# Single mutations in an antibody Fv modelled against a DUF4354 family protein

The surface covered by this antibody Fv consisted mostly of β-strands, with an adjoining loop and a few helical residues, and offered a mixture of small polar side chains, aromatic rings and exposed backbone. It belonged to a DUF4354 family protein from the Brucella/Ochrobactrum group. All structures and binding effects were computed rather than measured, and are best read as plausible estimates.

Target: MYKKYFIATFVAFSSLAMAQASYAETASTNDLMIIATPKTQSATSSGYKVFFSQTFDIGVANTGATDINLDKVCFIALGDKGKTFNADTIDQKLTSGLLKSGESVKGFAAFAGSDKSIYDVRIVKASESCK

Starting design: VH: EVQLVQSGAEVKKPGASVKVSCKASGYTLTDYNMHWVRQAPGQGLEWIGYINPYDDYTTYRRKFQGRVTMTADTSTSTVYMELSSLRSEDTAVYYCARIFGEGIYFTLEYWGQGTLVTVSS VL: DVQVTQSPSSLSASVGDRVTITCRSSYSIIRASGKYTFSWYLHKPGKAPQLLIYEADTRLSGVPDRFSGSGSGTDFTLTISSLQPEDFATYYCQQLVLDGGTFGQGTKVEIK

Structure prediction before any mutation:
Amino acid sequence: MYKKYFIATFVAFSSLAMAQASYAETASTNDLMIIATPKTQSATSSGYKVFFSQTFDIGVANTGATDINLDKVCFIALGDKGKTFNADTIDQKLTSGLLKSGESVKGFAAFAGSDKSIYDVRIVKASESCK
Amino acid sequence: EVQLVQSGAEVKKPGASVKVSCKASGYTLTDYNMHWVRQAPGQGLEWIGYINPYDDYTTYRRKFQGRVTMTADTSTSTVYMELSSLRSEDTAVYYCARIFGEGIYFTLEYWGQGTLVTVSS
Amino acid sequence: DVQVTQSPSSLSASVGDRVTITCRSSYSIIRASGKYTFSWYLHKPGKAPQLLIYEADTRLSGVPDRFSGSGSGTDFTLTISSLQPEDFATYYCQQLVLDGGTFGQGTKVEIK
């Protein structure tokens, strides 16, 4: 009867430690400071579809203490009422390679939407969840 | 079958204007953007700009802004490009080209036959 | 503006030769799909330009198999595996951007 209680205590301790390690790795993009400057708007008709676009000059700075792998980073444009837009086209300098602590990179990005609301967007943020 | 038929060759003097037409058939004009590209003698291809015939939105290469105007007439399925204040370096073959592809990117698959514009005194 | 540098400006080759033309763009621009917005055209005097390759490596339907495109980042290549008499022409690359594109300056391919 006494053997059963010893094993149960040991397993519970291990599960807690693994959960904390998982959580810490999802916060890496919080150290990226992003400045997005809107540039060009366009409207493209292709078949019965119209695609509206807004381009940005993007500056990204690593303000954290550790290097960030940009291969895992994508960019989201933020519209009104929680509407979001994924990047359609991006300068690879923004999404590939290692951005060292204290370094910055600049590049071009384009975001597209099905209506003109993309034209009013002024905020771009980094994410690991849109890739 | 998509076809783009352009207006005939033109001879102009410096300072004049030229208006080149591009008549589209085999599709609805307002469904696709129309681009204009030129080639001067002994030179490469040079992109000029595009018009979206659906809403008349235009984008011109900076070099041509203020001198180029693109328009569309949906009743005749025709796009026009007008270039003003002509100079001798504007002597070129001018092409209209319709996009191929989907989304916000494109390639220029369908081309008109070209229109030679000669600018000479 | 996007800058595109094409080389060589001209070359001479014989029928059956392998020909390689290169372009370098000042921007490495990629779609979310992983495709590059880069195209290759063939142009003969008195004729309209002809699209050969789009998305850097996709051959347009009806273009012979001897034409292939490759490359990534800023560096792109058009290869003609076995040059034919009808392939003497000027070849242009184009880096596509949302509001137009930049053509390379061209490569004139002359048959010896």

Residues were numbered sequentially along each chain, not by an antibody scheme. Each mutation was made in the working design, meaning the best one up to that point.

## Light Tyr36→Asp

Swapping in Asp for light Tyr36 gave a far weaker predicted binder. In CDR-L1, the tyrosine had rested against target Gln92 and hydrogen-bonded to it. The variant could not be placed reliably, so its contacts were unknown. A short, charged aspartate presumably lacked the reach and surface of the ring. Tyrosine was retained.

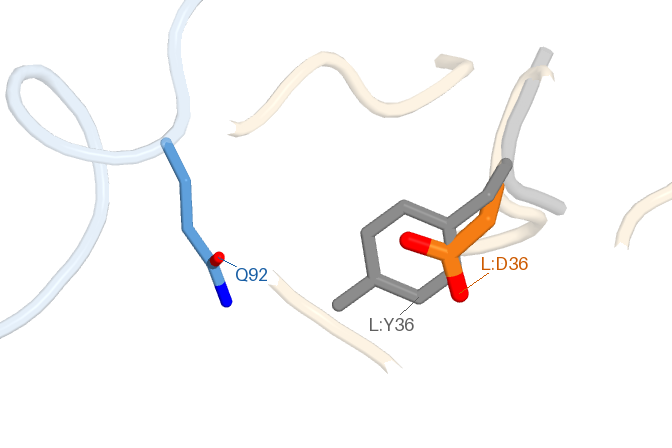
Light Tyr36→Asp beside target Gln92, with the old side chain in gray, the new one in orange and the target in blue. Throughout, dashed lines are the polar contacts of just the one model drawn; the discussion ignores those that don't recur across predictions.

## Heavy Tyr105→Arg

The heavy Tyr105→Arg variant, assessed against the target, showed a loss in predicted affinity. This CDR-H3 tyrosine had lain against target Thr89, and no dependable pose emerged with arginine. A flexible cation may have been a poor substitute for a flat packing surface, and the mutation was dropped.

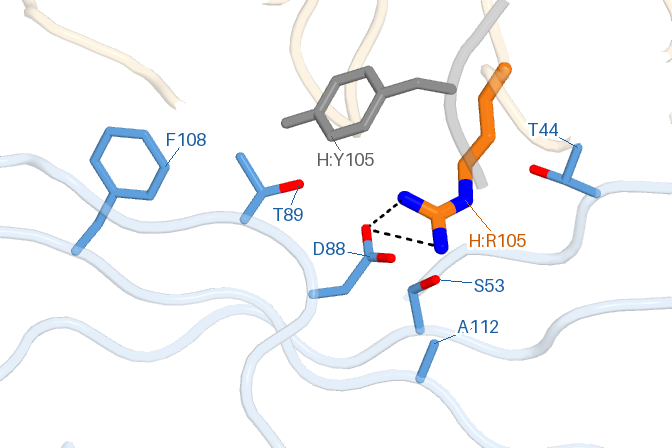
Heavy Tyr105→Arg with target Thr44, Ser53, Asp88, Thr89, Phe108 and Ala112.

## Heavy Gly103→Ala

In modelled binding, the heavy Gly103→Ala variant was impaired. The CDR-H3 glycine had only grazed target Thr44, Ser46 and Phe51, and the variant's placement was uncertain, so contacts did not explain the loss. The loop may have needed glycine's backbone freedom or lacked room for a methyl group. Glycine stayed.

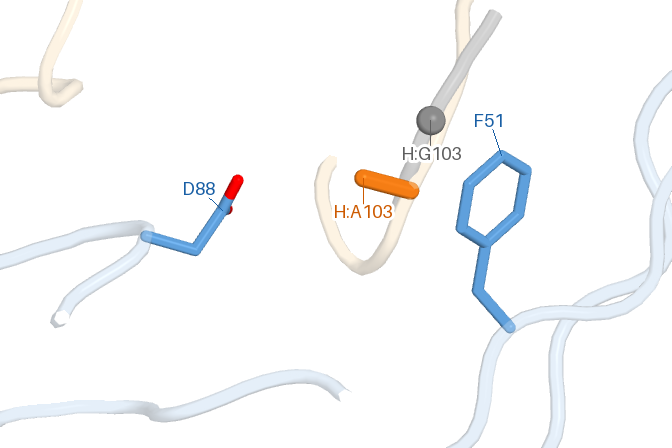
Heavy Gly103→Ala with target Phe51 and Asp88.

## Heavy Asn33→Leu

With heavy Asn33→Leu, the binder ended up far weaker in the prediction. The CDR-H1 asparagine had touched target Thr44 and bonded to the backbone of target Ser45 through both its main chain and its side chain. No trustworthy pose was obtained for the variant. Leucine is similar in size but has no side-chain hydrogen-bonding group, which suggested that the amide mattered. Asparagine was kept.

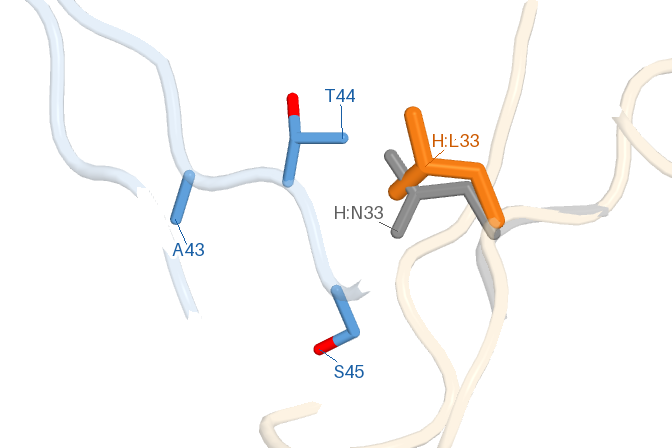
Heavy Asn33→Leu, superimposed on the earlier design's pose, with target Ala43, Thr44 and Ser45.

## Heavy Tyr57→Gln

Evaluated against the target, heavy Tyr57→Gln brought essentially no change in computed affinity. In CDR-H2, tyrosine had hydrogen-bonded to the backbone of target Gln41 and leaned on target Ser42, whereas glutamine merely brushed target Ala43. Elsewhere, light Ile29 gained contact with target Phe108, and heavy Tyr54 lost contact with target Val50. These shifts may have balanced out, or the tyrosine's hydrogen bond may have been worth little. The starting design remained the working design.

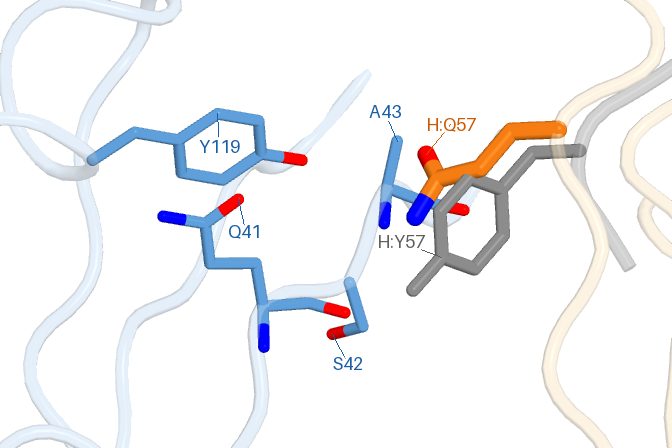
Heavy Tyr57→Gln with target Gln41, Ser42, Ala43 and Tyr119.

## Heavy Asp31→Gly

As for predicted binding, the heavy Asp31→Gly variant was improved. The CDR-H1 aspartate had made main-chain hydrogen bonds with target Ser46 and Gly47 while resting against target Gly47 and Tyr48. Glycine kept those bonds and extended the backbone pairing to target Tyr48. That tyrosine also gained packing from heavy Thr28 and Tyr32, and a hydrogen bond from the backbone of heavy Thr28. Removing the side chain probably let the two loops fit more closely. This became the working design.

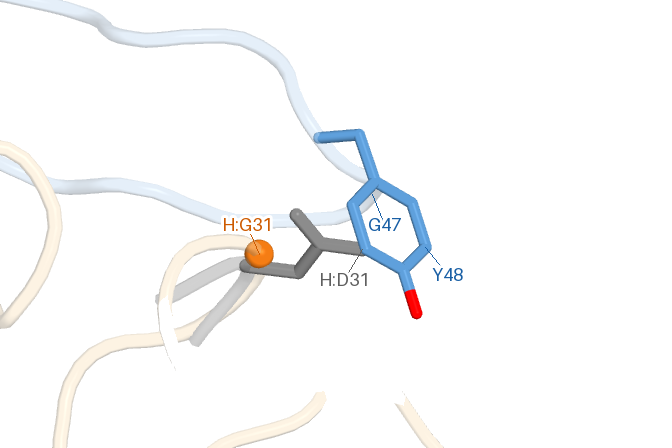
Heavy Asp31→Gly with target Gly47 and Tyr48.

## Heavy Tyr57→Phe

Putting Phe in place of heavy Tyr57 yielded a stronger predicted binder. In the working design, tyrosine had bonded to the backbone of target Gln41 and packed against target Ser42 and Ala43. Phenylalanine gave up the bond and lay along all three residues. Together with the neutral glutamine result, this suggested that the hydroxyl was dispensable, and that the cost of removing it from water may have offset the benefit of the ring. The mutation was carried forward alongside heavy Gly31.

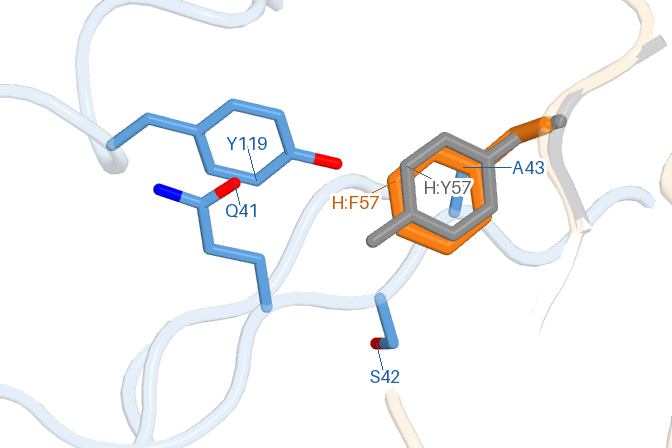
Heavy Tyr57→Phe with target Gln41, Ser42, Ala43 and Tyr119.

## Light Arg31→Lys

The light Arg31→Lys variant, modelled against the target, lost affinity. The CDR-L1 arginine had formed a salt bridge with target Asp88, but lysine made only glancing contact with target Asp88 and Thr89. Positive charge alone was apparently insufficient, perhaps because the pairing needed arginine's longer reach and planar guanidinium group. Arginine was retained.

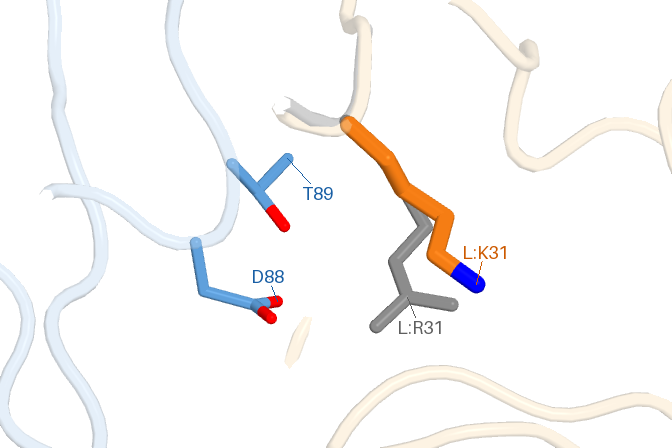
Light Arg31→Lys with target Asp88 and Thr89.

## Heavy Tyr32→Ser

Binding was predicted to be impaired in the heavy Tyr32→Ser variant. The CDR-H1 ring had covered target Ser46, Gly47 and Tyr48, while serine scarcely reached target Ser45. Neighbouring heavy Gly31 also lost its main-chain bonds to target Ser46 and Gly47. The ring therefore seemed both to supply packing and to hold the paired backbones in register. The mutation was set aside.

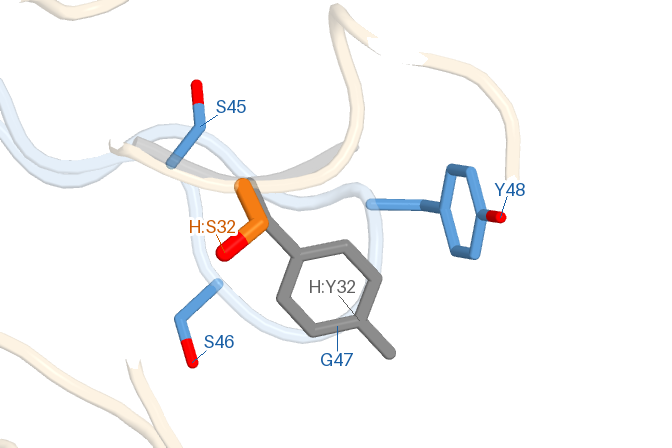
Heavy Tyr32→Ser with target Ser45, Ser46, Gly47 and Tyr48.

## Heavy Tyr27→Gln

Exchanging heavy Tyr27 for Gln left a binder expected to be weaker. This CDR-H1 tyrosine had only skimmed target Tyr48, and glutamine made no persistent target contact. However, target Tyr48 lost its hydrogen bonds with heavy Thr28 and Gly31 and its packing with heavy Tyr32. Heavy Tyr27 thus probably acted indirectly, by supporting the shape of its loop, and it was kept.

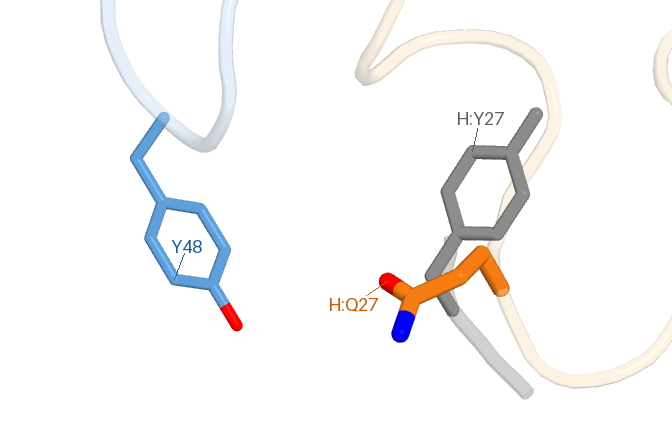
Heavy Tyr27→Gln with target Tyr48.

## Light Ile29→Tyr

Set against the target, the light Ile29→Tyr variant showed about the same predicted affinity. The CDR-L1 isoleucine had contacted target Phe108. Tyrosine preserved that contact and also reached target Asp91, but light Tyr27 lost its own packing against target Phe108. The larger side chain appeared to trade one contact for another, and the working design kept isoleucine.

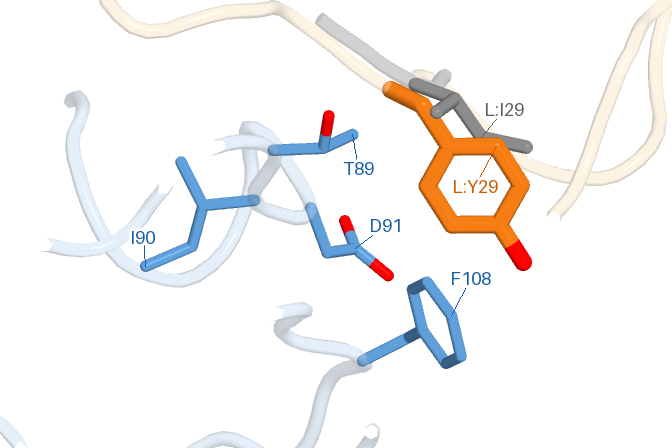
Light Ile29→Tyr with target Thr89, Ile90, Asp91 and Phe108.

## Light Leu98→Pro

In computed binding, the light Leu98→Pro variant was greatly improved. The CDR-L3 leucine had sat against target Thr55 and Ala110, and proline added target Phe108 to these. Farther away, the backbone of heavy Ile104 gained a hydrogen bond to target Thr44, and light Ile29 gained contact with target Thr89 and Ile90. Light Ser28 and Tyr36 ceased to pack against target Gln92. Proline's compact ring restricts the backbone, and it may have fixed the loop in a shape that seated both chains better. The mutation joined the working design.

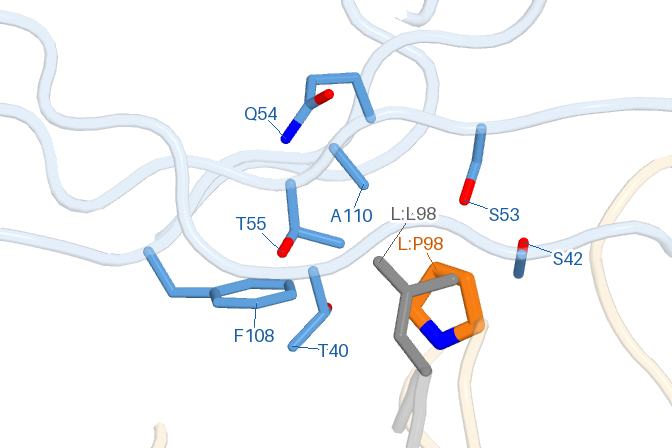
Light Leu98→Pro with nearby target residues, including Thr55, Phe108 and Ala110.

## Heavy Phe57→Asn

With Asn swapped in for heavy Phe57, the binder came out weaker in the model. The ring had by then spanned target Gln41, Ser42, Ala43 and Tyr119. Asparagine held no lasting contact, and the bond from heavy Ile104 to target Thr44 disappeared. Although glutamine had matched tyrosine earlier, a small amide apparently could not replace phenylalanine's nonpolar packing. Phenylalanine stayed.

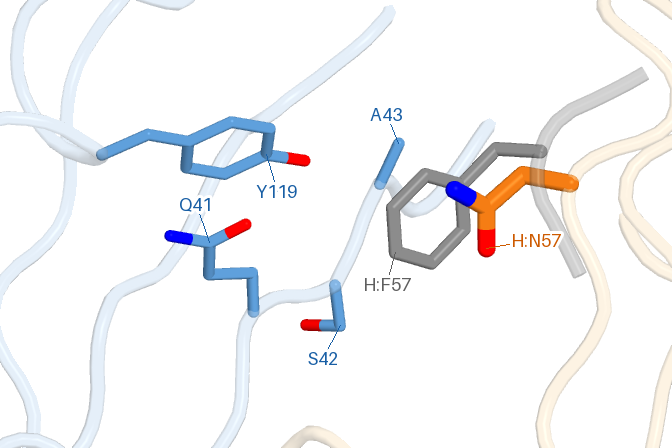
Heavy Phe57→Asn with target Gln41, Ser42, Ala43 and Tyr119.

## Light Arg31→Ser

The light Arg31→Ser variant, assessed against the target, suffered a large loss in predicted affinity. The salt bridge to target Asp88 gave way to faint contact with target Asp88 and Thr89. Also lost were the salt bridge from heavy Asp55 to target Lys116 and the hydrogen bonds from heavy Ile104 to target Thr44 and from heavy Tyr105 to target Thr89. New packing by heavy Asn52, heavy Ile99 and light Ile30 did not compensate. Serine lacks both the charge and the length of arginine, which plausibly explained a larger penalty than lysine had incurred in an earlier working design. Arginine was again retained.

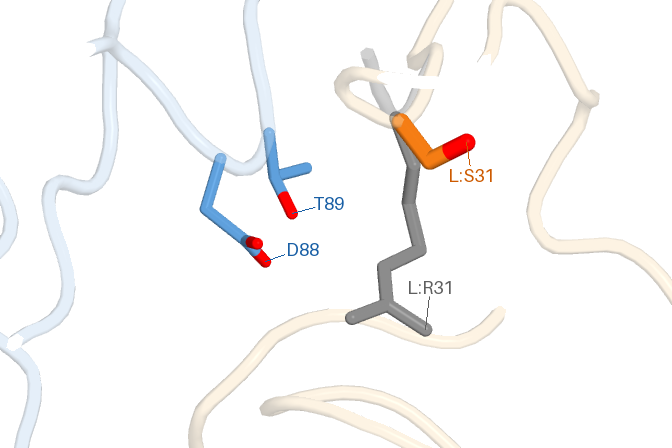
Light Arg31→Ser with target Asp88 and Thr89.

## The resulting design and the target's preferences

The best design overall combined heavy Asp31→Gly, heavy Tyr57→Phe and light Leu98→Pro. It was predicted to bind far better than the start, and its interface was modelled with confidence.

Final design: VH: EVQLVQSGAEVKKPGASVKVSCKASGYTLTGYNMHWVRQAPGQGLEWIGYINPYDDFTTYRRKFQGRVTMTADTSTSTVYMELSSLRSEDTAVYYCARIFGEGIYFTLEYWGQGTLVTVSS VL: DVQVTQSPSSLSASVGDRVTITCRSSYSIIRASGKYTFSWYLHKPGKAPQLLIYEADTRLSGVPDRFSGSGSGTDFTLTISSLQPEDFATYYCQQLVPDGGTFGQGTKVEIK

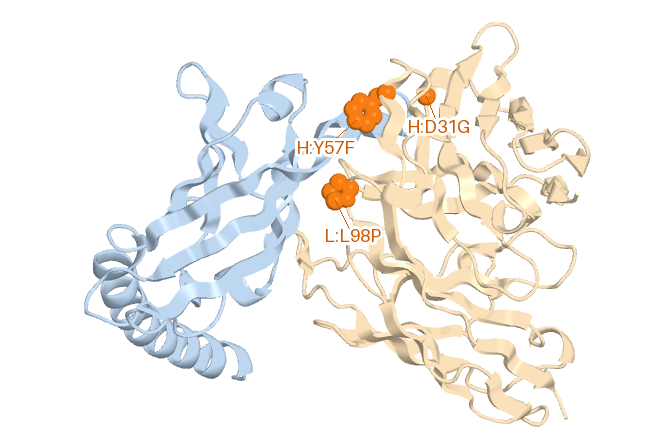
The whole final complex, with the target in pale blue, the binder in pale orange and the side chains that differ from the start as orange spheres.

The predictions favored close backbone pairing between CDR-H1 and target Ser45 to Tyr48. This was best served by glycine at heavy 31, an aromatic ring at heavy 32, a hydrogen-bonding amide at heavy 33 and a supporting tyrosine at heavy 27. On the strands, they favored a nonpolar ring at heavy 57 over target Gln41 to Ala43, and proline at light 98 against target Thr55, Phe108 and Ala110. Along target Asp88 to Gln92, where CDR-L1 also paired through its backbone, they favored arginine at light 31 for the salt bridge, with tyrosine at light 36 and heavy 105. Light 29 accepted either isoleucine or tyrosine.

The same predictions argued against replacing the favored rings with polar or charged side chains, putting leucine at heavy 33 or shortening light Arg31, even to lysine. They also cautioned against treating a residue as expendable because it hardly met the target, since changing either heavy Tyr27 or heavy Gly103 lowered the expected affinity.